# Fitting an antibody to a DUF507 domain-containing protein

The surface this antibody covers on its target, a DUF507 domain-containing protein, is a patch of helices and loops rich in positive charge. Lysines and arginines share it with tyrosines, cysteines and a tryptophan.

Target sequence: MSCYFRYMKDVLEEAGVVITAENKQSVDRIVHSLVDVPYKDCSPAWKAVKEQIRNDPGARERFIQRLKGAMAGH

Starting antibody variable domains: VH: QVQLQESGPELVKPGASVKISCKASGYTFTDYFMSWVKQSNGKSLEWIGIIDPDDGEANYNQKFKGKATLTVDQASSTAYMQLNSLTSEDSAVYYCVREGDSDSDSFYWGQGTTLTVSS VL: DIVLTQSPSSIYASLGERVTLTCKASQDIVDDLNWFQQKPGKSPKTLIYRADELDDGVPSRFSGGGSGQDYSLTISSLEFEDIGIYYCLQDFDLPFTFGGGTRLEIK

Co-folded model of the target and the binder:
């Protein structure tokens, strides 16, 4: 399934996102949109997420809040 | 079309090292993760590790930490696996395996590299 | 580590017979289950990804099913070319793990 969710489980948990068989694709599309990477490109999406969550705690928290907001609109 | 071309078979002595190559073509090399898999006795499959070809970040199965080292050369679209301190237990067929994308097609397998460690 | 238990370990079946292989995971893997076929002397080939999605070029007699911890591969009508070993793989979490394989032979 999403090739990078396994690397960001702590971020997903903090955002209140529980991955299921039903929501995997929609969550994946949301993450790609948040980091401005075309859907389904695994390594580029993970690279863009890493740059946000490993840069500093402020950037990580901002990414989590953006993810929460995007999930709420669903 | 996707192709993963592995280097040829290797016959080596115990204690030596070997470096197996996997040249990728037909797709954008940096867009897909690359795994390596060991097949022992034509049956048992074990995942060795995975490398992100964009930045070279690797994650290893604990069993193979210290045994295997994964690298990439983006310029040649080639992934490498080095195996150290070889013993007869390392005799196996080794595959490079491109992971699928988020949407479709899970894995694409190379043709395999046979390694024989013989005294 | 997530353990995948494949059963049965071997199947001897007749041409045209319906054959079902199972793969049980030690935890919920959220449909991140793949099936591969390895014909004699060849590298593995993907049959099914995401539990039930047929890979391109795979005959329609193959189908995947299950969810959670319990997954299956079905061959609706066995053909001679189906001889080989079938493996399941989970790619839900690291380390990725394989089942022990099911050997399929024609009787």
């Amino acid at each position: 399934m999403s090739c990078y969710f396994r690397y960001m489980k702590d971020v997903l948990e903090e955002a209140g996102v529980v991955i299921t068989a039903e929501n995997k694709q929609s969550v994946d599309r949301i993450v790609h949109s948040l980091v401005d990477v075309p859907y389904k490109d695994c390594s580029p999406a993970w690279k863009a997420v890493k740059e946000q969550i490993r840069n500093d705690p402020g950037a990580r928290e901002r990414f989590i809040q953006r993810l929460k907001g995007a999930m709420a609109g669903h | 079309q996707v192709q993963l071309q592995e280097s040829g078979p290797e016959l080596v002595k115990p204690g030596a090292s070997v470096k197996i190559s996997c040249k990728a073509s037909g797709y954008t090399f940096t867009d897909y993760f690359m795994s390596w898999v060991k097949q022992s006795n034509g049956k048992s499959l074990e995942w060795i590790g995975i490398i992100d070809p964009d930045d070279g970040e690797a994650n290893y199965n604990q069993k193979f930490k210290g045994k295997a080292t994964l690298t990439v050369d983006q310029a040649s679209s080639t992934a490498y696996m080095q195996l150290n301190s070889l013993t007869s237990e390392d005799s196996a067929v080794y595959y490079c395996v491109r992971e699928g994308d988020s949407d479709s097609d899970s894995f694409y397998w190379g043709q395999g590299t046979t390694l024989t460690v013989s005294s | 580590d997530i353990v995948l238990t494949q059963s049965p370990s071997s199947i001897y079946a007749s041409l045209g017979e319906r054959v079902t292989l199972t793969c049980k995971a030690s935890q919920d893997i959220v449909d991140d289950l793949n099936w591969f076929q390895q014909k004699p002397g060849k590298s593995p080939k993907t049959l099914i990804y995401r539990a039930d999605e047929l890979d391109d070029g795979v005959p329609s007699r193959f189908s995947g099913g299950g969810s959670g911890q319990d997954y299956s591969l079905t061959i609706s009508s066995l053909e001679f070319e189906d001889i080989g070993i079938y493996y399941c793989l989970q790619d839900f979490d690291l380390p990725f793990t394989f089942g022990g394989g099911t050997r399929l032979e024609i009787k």

All structures here are predictions, and every outcome is computed from their interfaces rather than measured.

Numbering is sequential along each chain, not by an antibody scheme. Antibody residues are marked heavy-chain or light-chain, with binding loops H1 to H3 and L1 to L3. At the start, heavy-chain F33 rests against target C3, Y7, S43 and W46, while acidic side chains pair with target R6, K9, K24, K47, K50 and R54. Each step mutates the incumbent, the best design so far.

Step 1. Heavy-chain D54E + heavy-chain D101V + light-chain F92L is computed to be neutral, so the starting design stays. The longer acid in H2 moves its salt bridge from target K47 to K50. In H3, valine gives up contact with target K40 and makes a backbone hydrogen bond to C42, while the L3 leucine remains as peripheral as the phenylalanine was.

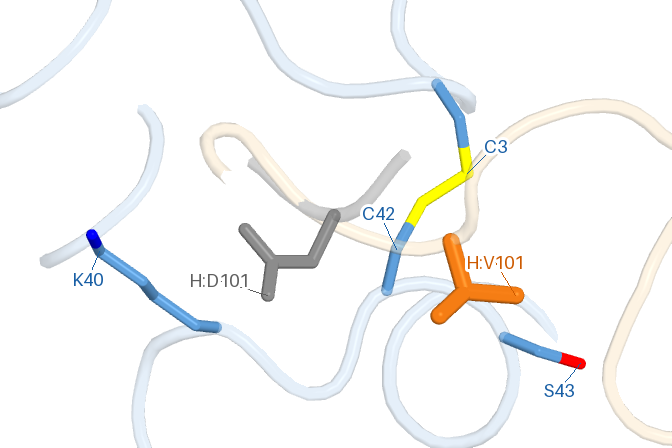
Heavy-chain D101V near target K40, C42 and S43, with the old side chain gray, the new one orange and target residues blue. In every panel, a dashed line is a polar contact in that particular model; the description keeps to bonds found in a majority of the models.

Step 2. Light-chain D32F, in L1, makes little computed difference and is not kept. The aspartate's salt bridge to target K24 and hydrogen bond to the M1 backbone give way to ring packing against both residues. That packing, with a new salt bridge from light-chain D91 to target R6, may offset the loss.

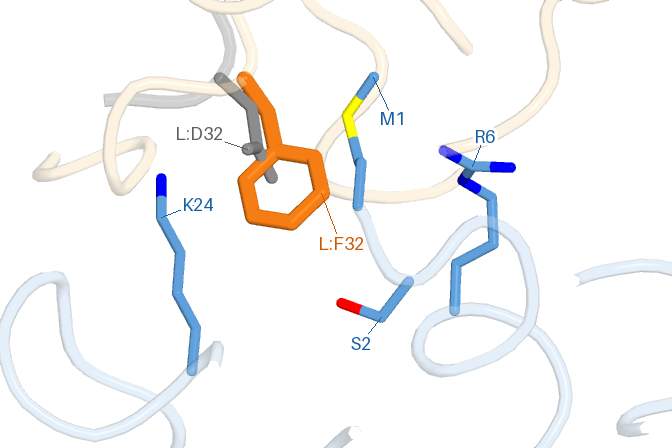
Light-chain D32F beside target M1 and K24.

Step 3. Light-chain F96D is computed to be favorable and gives a new incumbent. This L3 position used to lay a ring against R6, on a target helix, and now forms a salt bridge with it. A complementary charge appears to suit that arginine better than a nonpolar surface.

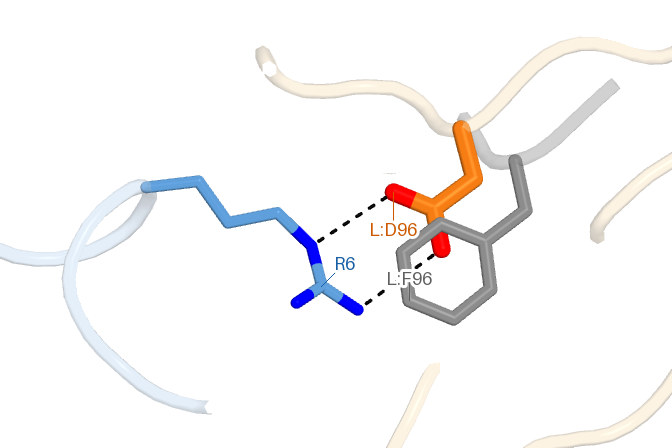
Light-chain F96D beside target R6.

Step 4. The combination heavy-chain S102R + light-chain D93T + light-chain L94E is computed to be unfavorable. In H3, arginine loses the serine's hydrogen bonds to target D28 and the K40 backbone. In L3, glutamate gives up the leucine's packing against target R6 and Y7, while threonine stays at the margin. Either loss could matter, as could a shift in pose that rearranges contacts with target S43.

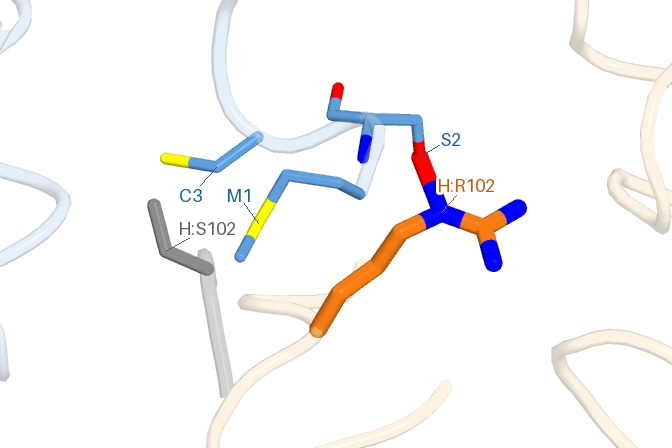
Heavy-chain S102R near target M1, S2 and C3, with the old binder overlaid on the new pose.

Step 5. For heavy-chain S102G + light-chain D31S + light-chain D93N, the computed result is neutral and the incumbent stands. Glycine drops the H3 serine's bonds to target D28 and K40, the L3 asparagine gains a hydrogen bond to target K9, and the L1 position stays peripheral. Either the H3 serine is dispensable or its loss is compensated.

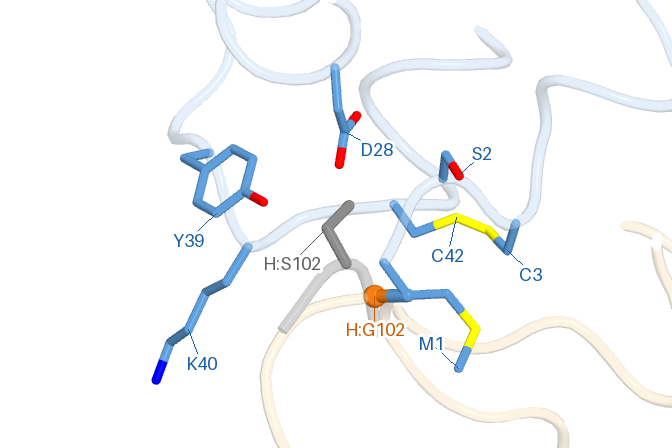
Heavy-chain S102G with target M1, D28, Y39 and K40.

Step 6. Heavy-chain S102R + light-chain F92G + light-chain D96E is computed to be unfavorable. This time the H3 arginine pairs with target D28, and the L3 glutamate preserves the salt bridge to target R6. Glycine loses the phenylalanine's backbone hydrogen bond to target K9 and may loosen L3, but the contacts single out no cause.

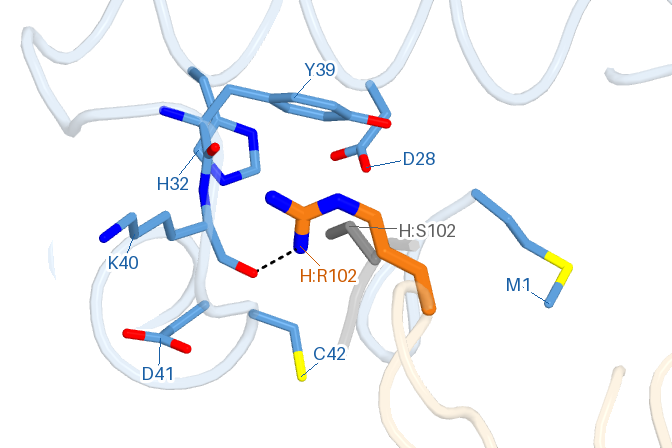
Heavy-chain S102R among target D28, Y39 and K40.

Step 7. With heavy-chain D103F + light-chain D32Q + light-chain D96L, the computed effect is unfavorable. Removing these aspartates costs an H3 hydrogen bond to target Y39, an L1 salt bridge to K24 and the L3 salt bridge to R6. The pose shifts too, and light-chain D31 takes over the pairing with target K24. Uncharged replacements plausibly suit this basic surface less well, though their effects cannot be separated.

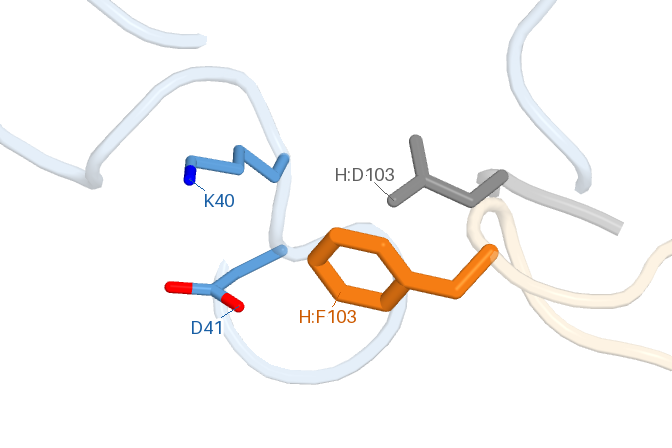
Heavy-chain D103F near target K40 and D41, with the old binder overlaid on the new pose.

Step 8. Heavy-chain E99H + light-chain D93N is computed to be favorable, and both mutations are carried forward. In H3, histidine replaces a salt bridge to target R6 with a hydrogen bond, perhaps easing the crowding of acids there now that light-chain D96 supplies a charge. The L3 asparagine hydrogen-bonds to target K9, which the aspartate only grazed. Heavy-chain D101 also gains bonds to the backbone of target C42 and S43, so the source of the gain is uncertain.

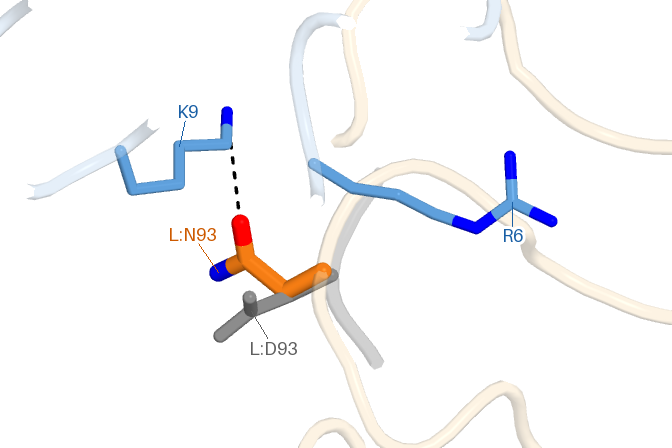
Light-chain D93N with target R6 and K9.

Step 9. On its own, heavy-chain D101P is computed to be unfavorable. The H3 aspartate made hydrogen bonds to target C42 and S43, whereas proline merely rests against S43. Proline has neither a backbone NH nor a polar side chain, and it restricts the loop's shape, any of which could explain the result.

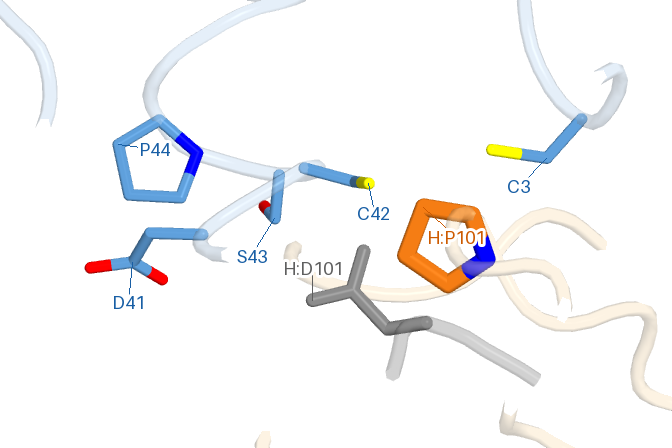
Heavy-chain D101P beside target D41, C42 and S43.

Step 10. Heavy-chain F33W + heavy-chain E57V + light-chain D31G is computed to be favorable and becomes the incumbent. In H1, phenylalanine touched target Y7 and W46, and the larger tryptophan also reaches C3, Y4 and C42. Valine surrenders H2 salt bridges to target K50 and R54, though neighboring acids still engage both, and the L1 glycine is barely involved. Fuller aromatic packing is the likeliest explanation, but the tryptophan is not tested alone.

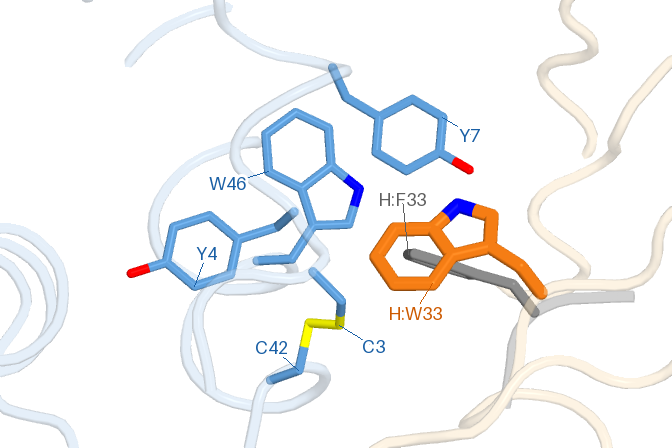
Heavy-chain F33W among target C3, Y4, Y7, C42 and W46.

Step 11. The pair heavy-chain D31S + light-chain D96N is computed to be strongly unfavorable. H1 loses its salt bridge to target K47 and backbone hydrogen bond to S43. Target R6 loses both its L3 salt bridge and its bond to heavy-chain H99. Asparagine is close to aspartate in shape, which suggests that charge matters here, although either mutation could contribute.

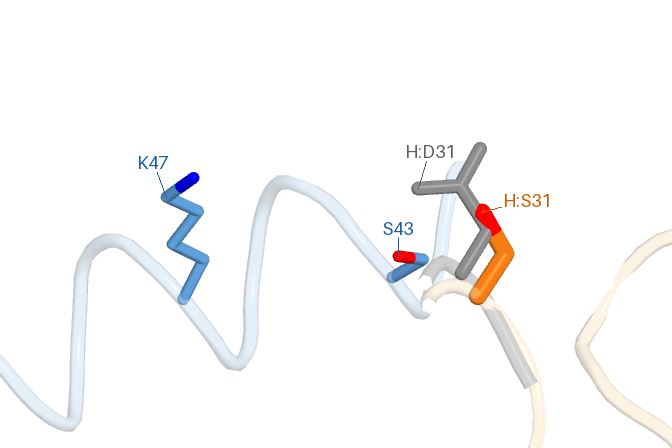
Heavy-chain D31S near target S43 and K47.

Step 12. Light-chain N93D, a return to the starting residue, is computed to be neutral, and the incumbent keeps asparagine. The L3 hydrogen bond to target K9 disappears at little apparent cost. This hints that heavy-chain E99H mattered more in step 8, though the surrounding design has since changed.

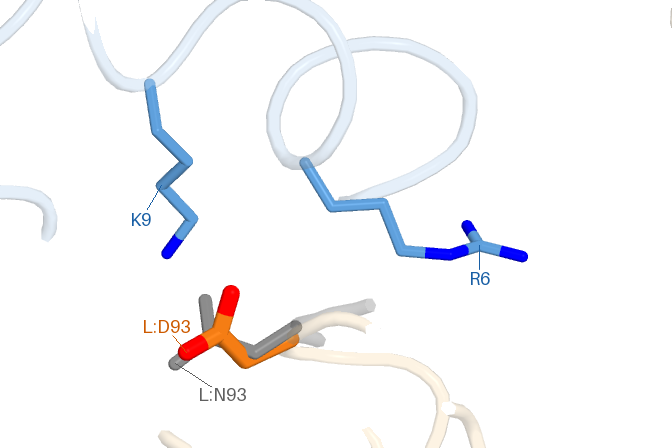
Light-chain N93D beside target R6 and K9.

Step 13. For heavy-chain G100M + light-chain D96A, the computed outcome is strongly unfavorable. Methionine adds H3 packing against target C3, but alanine leaves the L3 position without a stable contact, and heavy-chain H99 again lets go of target R6. Light-chain D91 forms its own salt bridge to that arginine without rescuing the design. The acid's exact placement may matter, as may the lost flexibility of glycine.

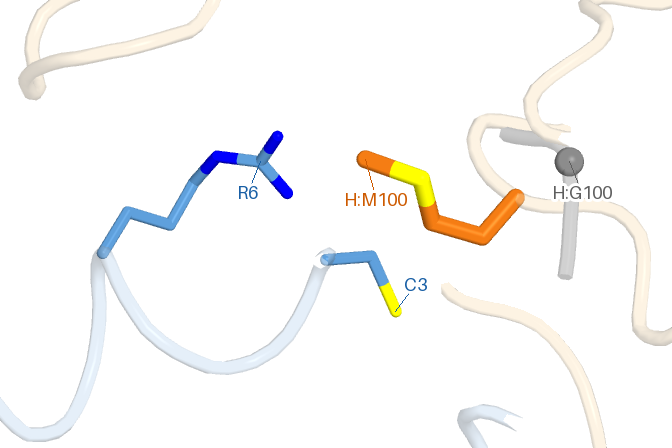
Heavy-chain G100M with target C3 and R6.

Step 14. Light-chain N93D + light-chain D96F, both in L3, is computed to be strongly unfavorable. The new aspartate turns a hydrogen bond with target K9 into a salt bridge. At target R6, ring packing replaces a salt bridge, and the bond from heavy-chain H99 vanishes. Since light-chain N93D alone was neutral, light-chain D96F is the probable cause.

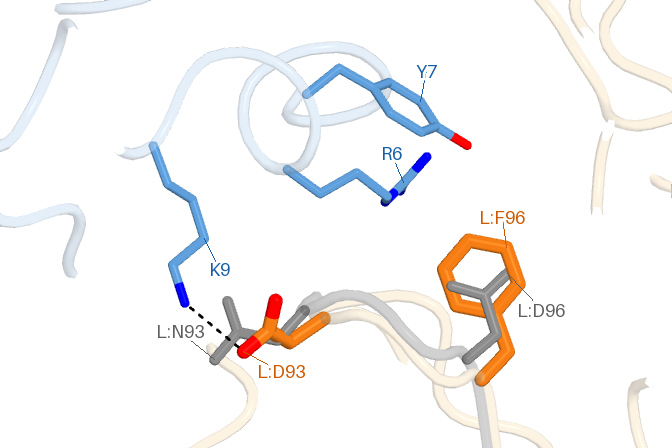
Light-chain N93D + light-chain D96F near target R6, Y7 and K9.

Step 15. Light-chain F92W leaves the computed result about level and is not adopted. The larger L3 ring keeps contact with target I19 and extends to F5. Meanwhile light-chain V30 loses its packing against target I19 and A21, so the changes may cancel.

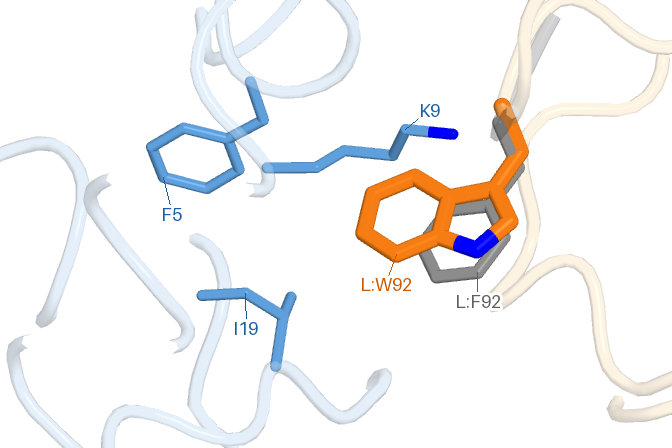
Light-chain F92W beside target F5, K9 and I19.

Step 16. Heavy-chain D101N + light-chain R50K + light-chain D91H is computed to be strongly unfavorable. The H3 asparagine keeps the backbone-to-backbone bond with target C42 and removes a like charge near D41, but loses the aspartate's other bonds to the C42 and S43 backbone. In L2, lysine loses the arginine's contact with target M1. The L3 histidine only grazes target R6, as the aspartate did, yet removes negative charge near it. The cost cannot be assigned to any one mutation.

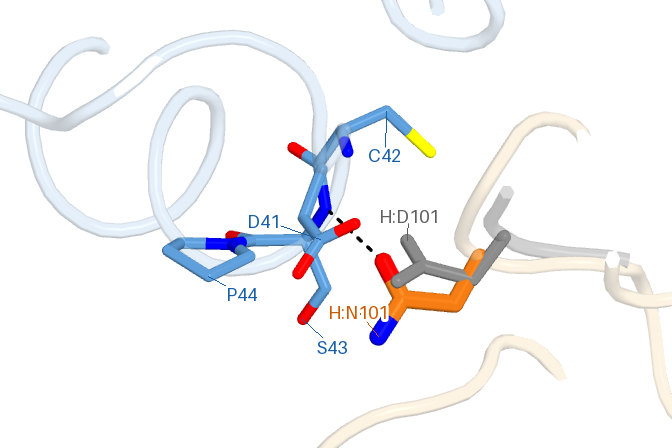
Heavy-chain D101N near target D41, C42 and S43.

The best design is the incumbent from step 10, carrying heavy-chain F33W + E57V + E99H and light-chain D31G + D93N + F96D. It is computed to be far more favorable than the start, and its interface is predicted with confidence.

Final sequences: VH: QVQLQESGPELVKPGASVKISCKASGYTFTDYWMSWVKQSNGKSLEWIGIIDPDDGVANYNQKFKGKATLTVDQASSTAYMQLNSLTSEDSAVYYCVRHGDSDSDSFYWGQGTTLTVSS VL: DIVLTQSPSSIYASLGERVTLTCKASQDIVGDLNWFQQKPGKSPKTLIYRADELDDGVPSRFSGGGSGQDYSLTISSLEFEDIGIYYCLQDFNLPDTFGGGTRLEIK

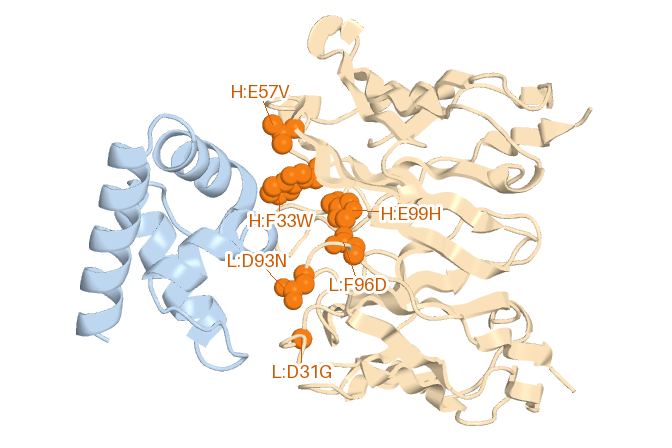
The whole final complex, with the target pale blue, the binder pale orange and side chains that differ from the start as orange spheres.

What the predictions favor most clearly is aspartate at light-chain 96, paired with target R6 and accompanied by a hydrogen bond from heavy-chain H99. With less certainty, they favor a large aromatic at heavy-chain 33, against target Y7, W46 and their neighbors, and aspartate at heavy-chain 101, bonding to the backbone of target C42 and S43. Around these, the modelled interface uses acids: heavy-chain D31 for target K47, the H2 aspartates for K50 and R54, and heavy-chain D103 for target K40.

There is more freedom at light-chain 32, which tolerates aspartate or phenylalanine, at light-chain 92, which takes phenylalanine or tryptophan, and at light-chain 93, which takes asparagine or aspartate. The predictions argue against proline at heavy-chain 101 and offer no support for arginine at heavy-chain 102, seen only in unfavorable combinations. Above all, they disfavor giving up the aspartate at light-chain 96, even when new packing or salt bridges appear elsewhere.